# Mutating an antibody Fv against a MerR regulatory protein

The target is a MerR regulatory protein from Actinomycetes.

Target sequence: MTERTRGVFAISVAADMVAMQIQNLRVYERRGLVDPDRTAGGTRLYSPADIDRLHRIRDLLAAGLNLAGIAEVLRLEDRVRRLEGEVERLRGRRTP

Starting Fv, numbered sequentially along each chain: VH: QVQLVQSGAEVKKPGASVKVSCKASGYTFTNYYINWMRQAPGQGLEWMGWIDSKNGETTYADKFQGRVTFTLDTSISTAYMELSRLRSDDTAVYYCARAPRGSYSNEADKWGQGTLVTVSS VL: DVVMTQSPLSLPVTLGQPASISCRSSQSLENKNGISLLHWYLQKPGQSPQLLIYLASRRGWGVPDRFSGSGSGTDFTLKISRVEAEDVGVYYCMQGLQSPSTFGQGTKLEIK

The predicted pose of the binder on its target:
Amino acid sequence: MTERTRGVFAISVAADMVAMQIQNLRVYERRGLVDPDRTAGGTRLYSPADIDRLHRIRDLLAAGLNLAGIAEVLRLEDRVRRLEGEVERLRGRRTP
Amino acid sequence: QVQLVQSGAEVKKPGASVKVSCKASGYTFTNYYINWMRQAPGQGLEWMGWIDSKNGETTYADKFQGRVTFTLDTSISTAYMELSRLRSDDTAVYYCARAPRGSYSNEADKWGQGTLVTVSS
Amino acid sequence: DVVMTQSPLSLPVTLGQPASISCRSSQSLENKNGISLLHWYLQKPGQSPQLLIYLASRRGWGVPDRFSGSGSGTDFTLKISRVEAEDVGVYYCMQGLQSPSTFGQGTKLEIK
Repeated sequence: MTERTRGVFAISVAADMVAMQIQNLRVYERRGLVDPDRTAGGTRLYSPADIDRLHRIRDLLAAGLNLAGIAEVLRLEDRVRRLEGEVERLRGRRTP
Repeated sequence: QVQLVQSGAEVKKPGASVKVSCKASGYTFTNYYINWMRQAPGQGLEWMGWIDSKNGETTYADKFQGRVTFTLDTSISTAYMELSRLRSDDTAVYYCARAPRGSYSNEADKWGQGTLVTVSS
Repeated sequence: DVVMTQSPLSLPVTLGQPASISCRSSQSLENKNGISLLHWYLQKPGQSPQLLIYLASRRGWGVPDRFSGSGSGTDFTLKISRVEAEDVGVYYCMQGLQSPSTFGQGTKLEIK
């Protein structure tokens, strides 16, 4: 778990950071577009990477996609990221 | 391809009304608010208000309250702006523009081509 | 209403050179968490406006990276790192914090 993936922002803070209403973030979570951390008490905590994903959702909406299409794009982008990381590991590339 | 296509230019006399249409295509209509702006010849932009394309809720700028009405026909992904009791200083290009529903910052990311309304006696 | 003031109002620029446009608001545009609800648009000659920058510093979809926005609170800057012929037009800042949304008076960018 990196610093960018650790949940730190309550939903109200995350919503303000992207200038969106809280109910839209809940819709995106319910649709699987964003998956924030939860405290032991069940409180949502958004990470810096989650904020980037919310902005990505906005960009994809601007391109004309509906939420189902956005879900597919995000899924594919996540898969590309994982595969690129595996290629780096197999080539023996290491960060000191 | 995201498009907002507006109805053609209009020439009106003072005291009349005008109704401008804005037909959306290439995106889910109910995911956006529709803003209306205008631009008098050689002037800057002026916001008139918006309509929520999902539920029809409207907000009008105080300057236009009582003279402007926004409506929808969601079956054809079209928004309408009607301005009544026209005056010569209502001569302007009128624009529709969408902003993401759920955003409260009103970043209008796609604009129609504009509709010139000329009010002259 | 929030008054938006741009400077300069006319900006002649040599092709390939940088350009900078200032926008000031009569009150802070920050939401409760310090994000400024300030947007930049370009209206090319004979065209409708197009979004360049939203939330002070984020580029709109498809906007080239030679455009950048900065600033917060009441003072904002749009920069073009290398002006191209297609950048000619009128630039507007707009605030989205308070109703009515309001625009600056515009900055006309021209090639010398």

All structures and binding effects described here are computed predictions, not measurements.

## Round 1

Heavy R98V and light Y54D go in together. Heavy R98 hydrogen-bonds to the target A62 backbone, while light Y54 rests against target R58 and hydrogen-bonds to target D59.

The pair ranks about level with the starting design, which remains the reference. The valine has no stable contact, and the aspartate sits near the like-charged target D59. The Fv also docks differently, which may mask the cost of these changes.

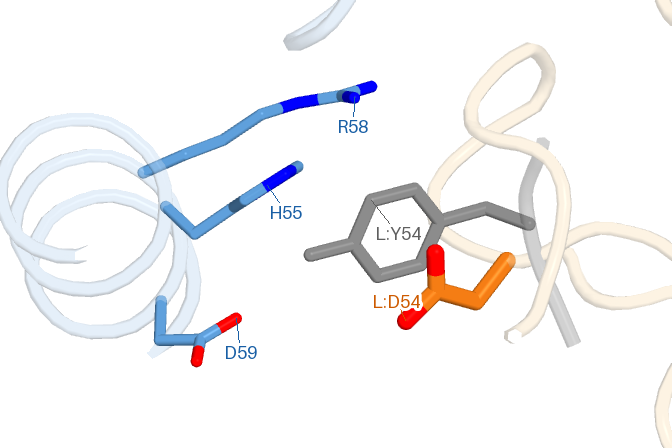
Light Y54D near target H55, R58 and D59, with the old side chain gray, the new one orange and target residues blue. Each close-up shows one of several predicted models, with close polar atoms joined by dashes; a bond that most other predictions lack is treated as absent in the text.

## Round 2

Light N33Q lengthens a CDR-L1 amide that touches target V13 and D16 and hydrogen-bonds to the latter.

It ranks better and becomes the reference. Glutamine gives up the hydrogen bond but extends its packing to target M17. Heavy S103 gains a hydrogen bond to target R58, while heavy Y32, light N31 and light L55 lose some packing. The extra methylene probably helps cover this partly nonpolar helix face.

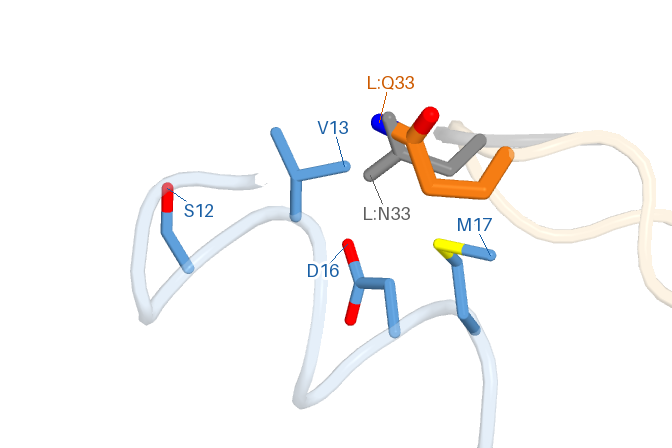
Light N33Q beside target S12, V13, D16 and M17.

## Round 3

Light E30Q neutralizes a CDR-L1 residue with no lasting target contact.

The mutation is predicted to be tolerated, without gain, and is not kept. The glutamine also stays off the target, though light W61 picks up packing against target D59.

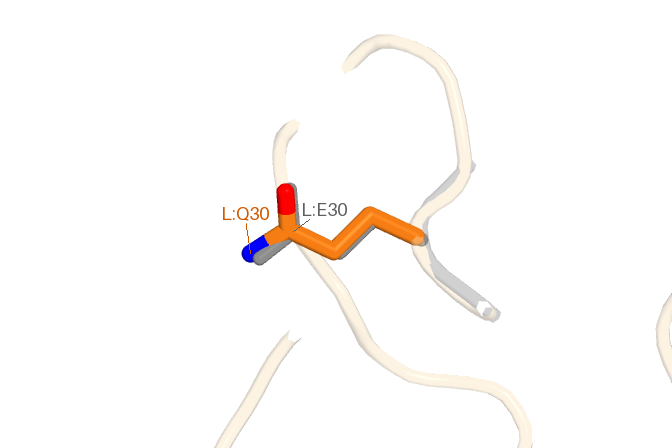
Light E30Q, with no target residue close enough to draw.

## Round 4

Light Q33Y replaces the glutamine covering target V13, D16 and M17. Light R58H replaces a CDR-L2 arginine that lies against target H55 and hydrogen-bonds to it.

The pair ranks far worse and is dropped. No reliable binding mode emerges, so contacts cannot explain the result. Tyrosine may crowd the helix, or histidine may lack arginine's reach.

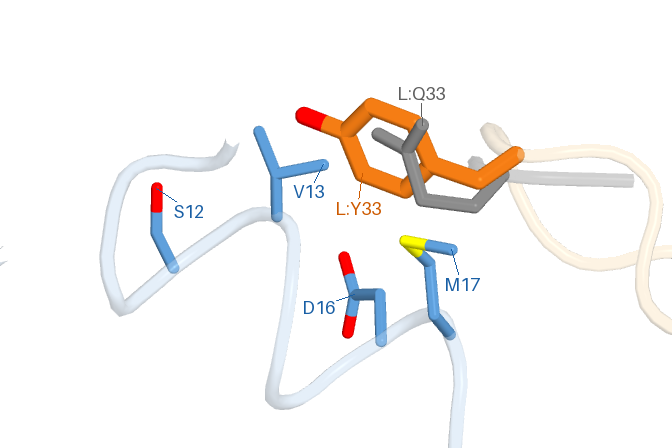
Light Q33Y with target S12, V13, D16 and M17.

## Round 5

Heavy P100L changes a CDR-H3 proline with no stable target contact, and light I35V trims a side chain touching target M17.

Together they are predicted to be advantageous, and both enter the reference. Leucine reaches target L61, while valine still meets target M17. The heavy R101 backbone gains a hydrogen bond to target N24, and light W61 gains packing against target D59. The new hydrophobic contact is a plausible cause, though neither mutation is tested alone.

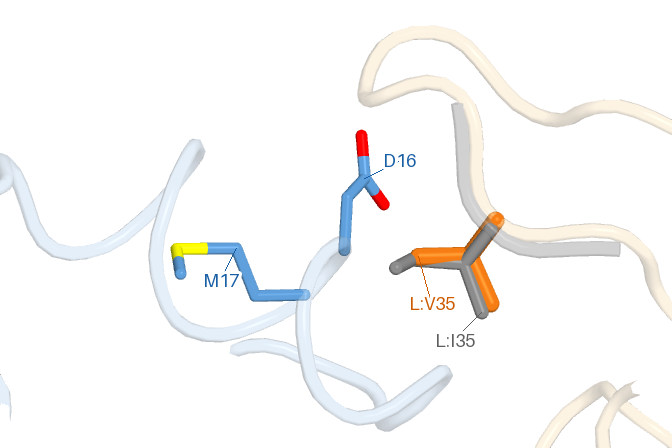
Light I35V next to target D16 and M17.

## Round 6

Heavy L100P restores proline where leucine touches target L61. Light Q33K puts a charge at the position covering target V13, D16 and M17.

This combination is expected to hurt badly, so the reference stands. Packing against target L61 and M17 disappears, as does the bond from heavy R101 to target N24. Lysine still touches target V13 and D16 but forms no salt bridge. Lost nonpolar contact at either site could be responsible.

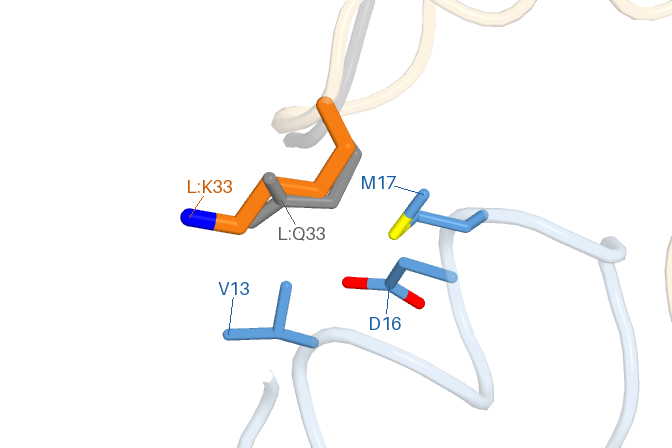
Light Q33K alongside target V13, D16 and M17.

## Round 7

Heavy G26L and heavy D109E enlarge residues that only graze target G64 and A62, respectively.

The variant ranks worse and is set aside. Leucine adds no real contact, glutamate settles against target A62, and heavy Y32 loses its hydrogen bond to that residue's backbone. A carboxylate may suit this spot poorly, or CDR-H1 may miss glycine's flexibility.

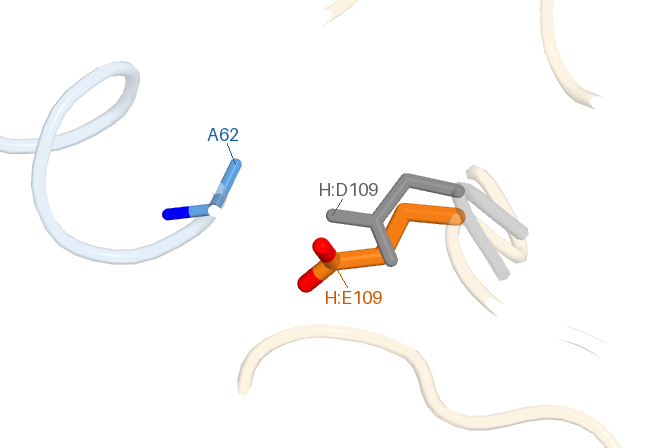
Heavy D109E beside target A62.

## Round 8

Light N31E alters an amide that hydrogen-bonds to the target D16 backbone, and light R58F removes the arginine bonded to target H55.

The pair is predicted to be severely damaging and is discarded. The Fv cannot be placed with confidence. Repulsion between glutamate and target D16 is one possible cause, and phenylalanine's inability to replace the hydrogen bond is another.

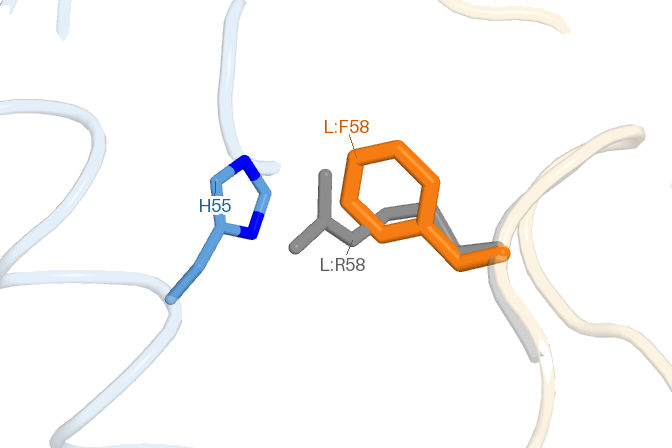
Light R58F near target H55, with the variant laid onto the earlier design's pose.

## Round 9

Heavy T28N changes a residue that brushes target N66, while heavy A108F enlarges one with no persistent contact.

The ranking hardly moves, and neither is kept. Neither new side chain engages the target. Heavy Y32 loses its bond to target A62 and light L55 its packing against target A19, apparently at little cost.

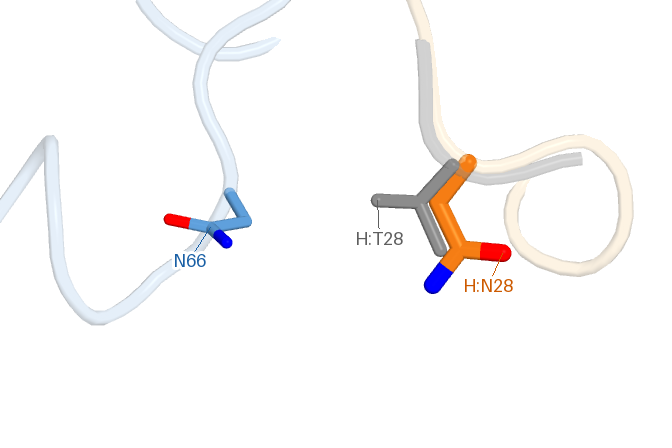
Heavy T28N near target N66.

## Round 10

Heavy Y104L and heavy A108L both fall in CDR-H3. The tyrosine hydrogen-bonds to target D16, lies against target A19 and M20, and pairs backbone to backbone with A19. The alanine has no stable contact.

The variant ranks better, and both mutations join the reference. Heavy L104 loses the bond to target D16, keeps the other contacts and adds packing against target Q21. Heavy L108 stays off the target. Also lost are the bonds from heavy Y32 to target A62 and heavy S103 to target A19, and the packing of light W61 against target D59.

Leucine may fit this target loop more snugly than tyrosine, although an indirect contribution from heavy L108 cannot be excluded.

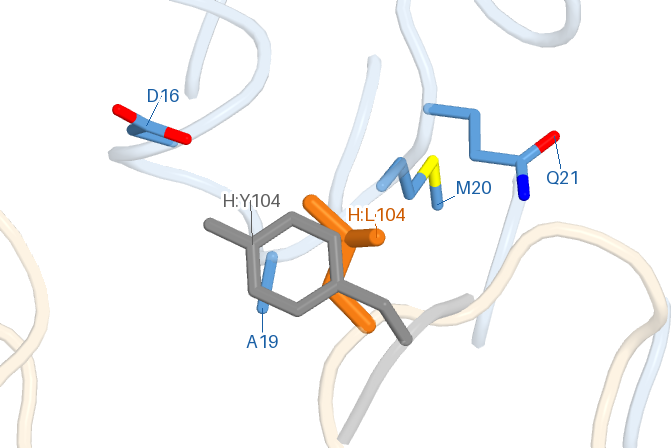
Heavy Y104L among target D16, A19, M20 and Q21.

## Round 11

Heavy Y32V removes a tyrosine that hydrogen-bonds to the target L61 backbone. Light R58S shortens the arginine lying against target H55.

The result ranks far worse and is not retained. Valine loses steady contact and serine scarcely reaches target H55. A new bond from heavy R98 to the target L61 backbone and new packing of heavy D109 against target A62 do not compensate. Every pair so far that replaces light R58 fares badly, which casts suspicion on that loss without isolating it.

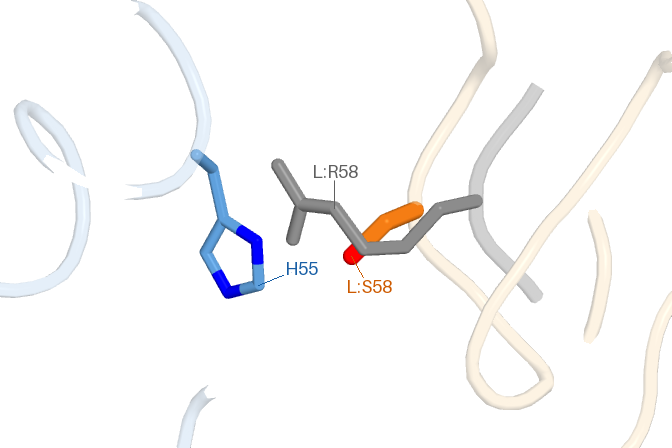
Light R58S beside target H55.

## Round 12

Light Q98E adds negative charge at a CDR-L3 position that does not engage the target.

It is expected neither to help nor to hurt, leaving the reference unchanged. The glutamate finds no partner, probably because it lies too far away.

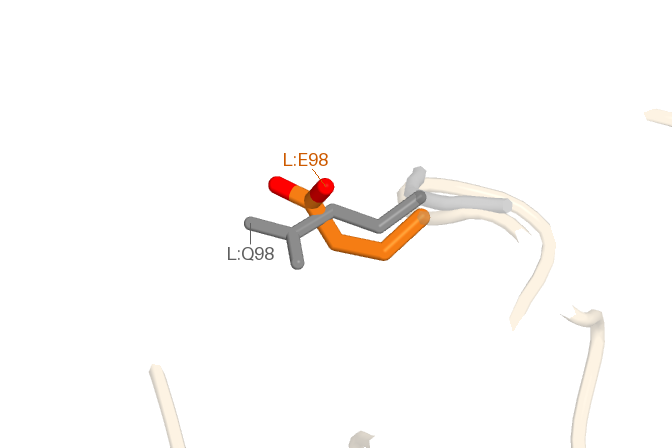
Light Q98E, with no target residue within drawing range.

## Round 13

Light S101D replaces a CDR-L3 serine that has no lasting target contact.

The design ranks about the same and is not adopted. Aspartate makes no contact either, again suggesting that this loop contributes little directly.

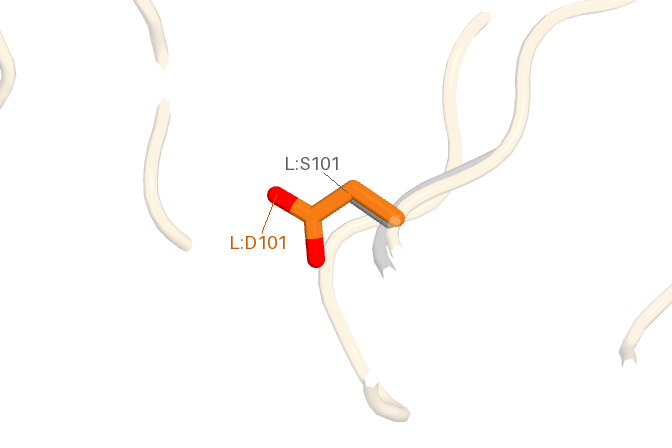
Light S101D, with no target residue near enough to show.

## Round 14

Heavy S103G and heavy S105Y replace two CDR-H3 serines that each hydrogen-bond to target R58.

The prediction is strongly damaging, and the reference holds. No dependable pose is available to inspect. Losing small hydroxyl partners for the arginine, loosening the loop or adding bulk could each contribute.

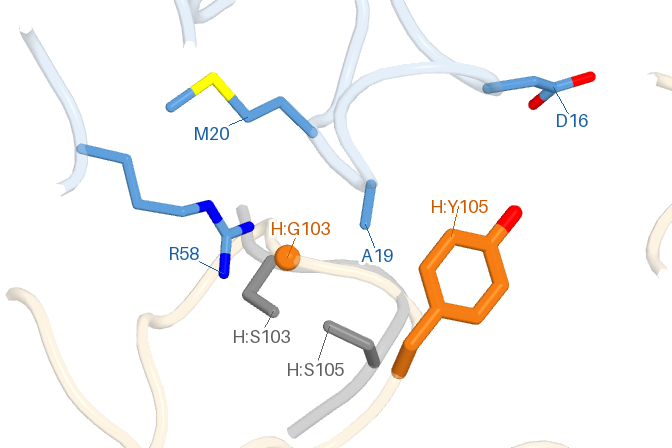
Heavy S105Y and S103G with target D16, A19, M20 and R58.

## Round 15

Heavy Y32A removes the tyrosine bonded to the target L61 backbone, and heavy L100V shortens the leucine touching that same residue.

The pair is predicted to be tolerated but no better, and is not carried forward. Alanine loses contact, while valine touches target L61 and A62. Heavy Y27 gains packing against target G64, and heavy Y33 and R98 gain hydrogen bonds to target Q21 and the L61 backbone, respectively. These gains may offset the missing tyrosine and the lost packing of light Y54 against target R58. Since heavy Y32 is dispensable here, light R58S looks the likelier cause in round 11.

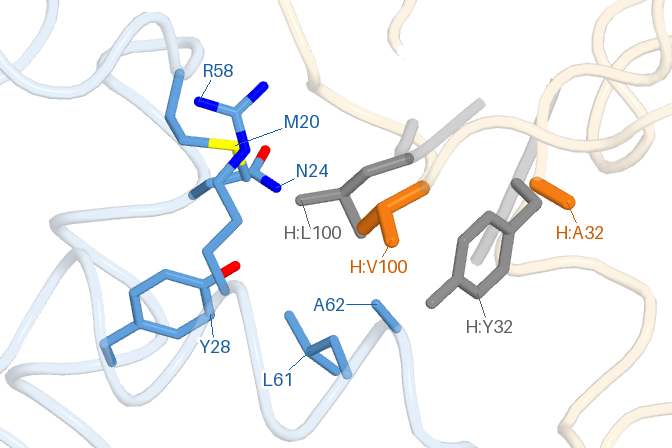
Heavy L100V and Y32A with target M20, N24, Y28, R58, L61 and A62.

## Round 16

Heavy S105Y alone replaces one of the serines hydrogen-bonded to target R58.

It ranks far worse and is rejected. Again the Fv has no convincing placement. This mutation is enough to cause a drop like that of round 14, probably because the ring has no room. The effect of heavy S103G remains unknown.

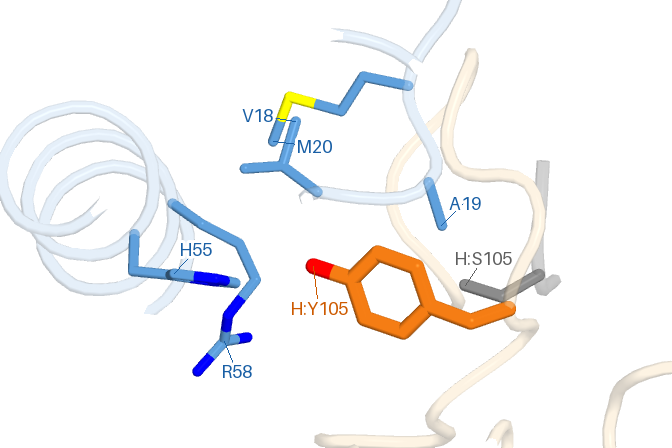
Heavy S105Y with target V18, A19, M20, H55 and R58.

## Round 17

Light E30Q is tried on the current reference, where the glutamate still lacks a stable contact.

The ranking is essentially unchanged, and the reference stays. Glutamine does not engage the target either, so charge here seems unimportant.

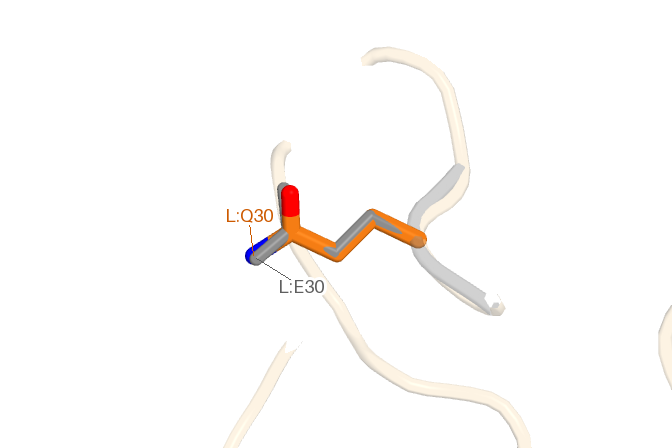
Light E30Q, with no target residue close enough to appear.

## The final design

The round 10 reference is the best overall and ranks far better than the start, with a confidently predicted interface. It carries heavy P100L, Y104L and A108L, and light N33Q and I35V.

Final sequence: VH: QVQLVQSGAEVKKPGASVKVSCKASGYTFTNYYINWMRQAPGQGLEWMGWIDSKNGETTYADKFQGRVTFTLDTSISTAYMELSRLRSDDTAVYYCARALRGSLSNELDKWGQGTLVTVSS VL: DVVMTQSPLSLPVTLGQPASISCRSSQSLENKQGVSLLHWYLQKPGQSPQLLIYLASRRGWGVPDRFSGSGSGTDFTLKISRVEAEDVGVYYCMQGLQSPSTFGQGTKLEIK

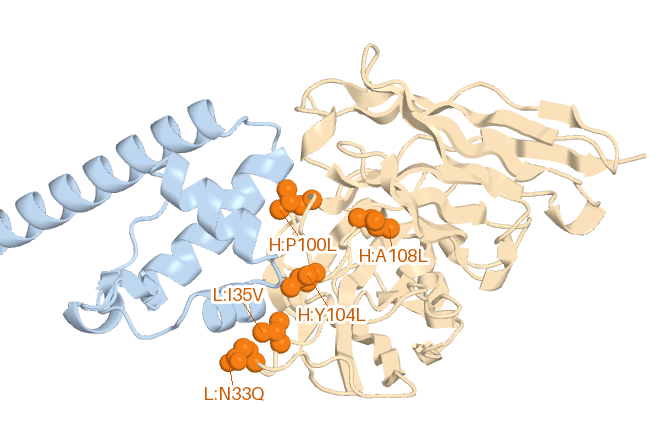
The whole final complex, with the target pale blue, the binder pale orange and side chains that differ from the start as orange spheres.

## What this target wants

The predictions favor a CDR-H3 that combines compact polar residues with aliphatic packing. Heavy S103 and S105 hydrogen-bond to target R58, and heavy E107 forms a salt bridge with it. The backbones of heavy residues 101, 102 and 104 bond to target N24, Q21 and A19. Leucine at heavy 104 suits the target A19–Q21 loop, and leucine or valine at heavy 100 suits target L61, though both preferences come from paired mutations.

On the light chain, they favor glutamine at 33 across target V13, D16 and M17, accompanied by asparagine at 31 and valine at 35. Arginine at light 58 appears worth preserving against target H55. Light Y54, L55 and W61 complete the modelled interface.

The predictions argue most clearly against tyrosine at heavy 105. With less certainty, they disfavor replacing light R58, placing tyrosine or lysine at light 33, putting an acid at light 31, or combining heavy G26L with D109E. Charge changes at light 30, 98 and 101, away from the target, bring no expected gain.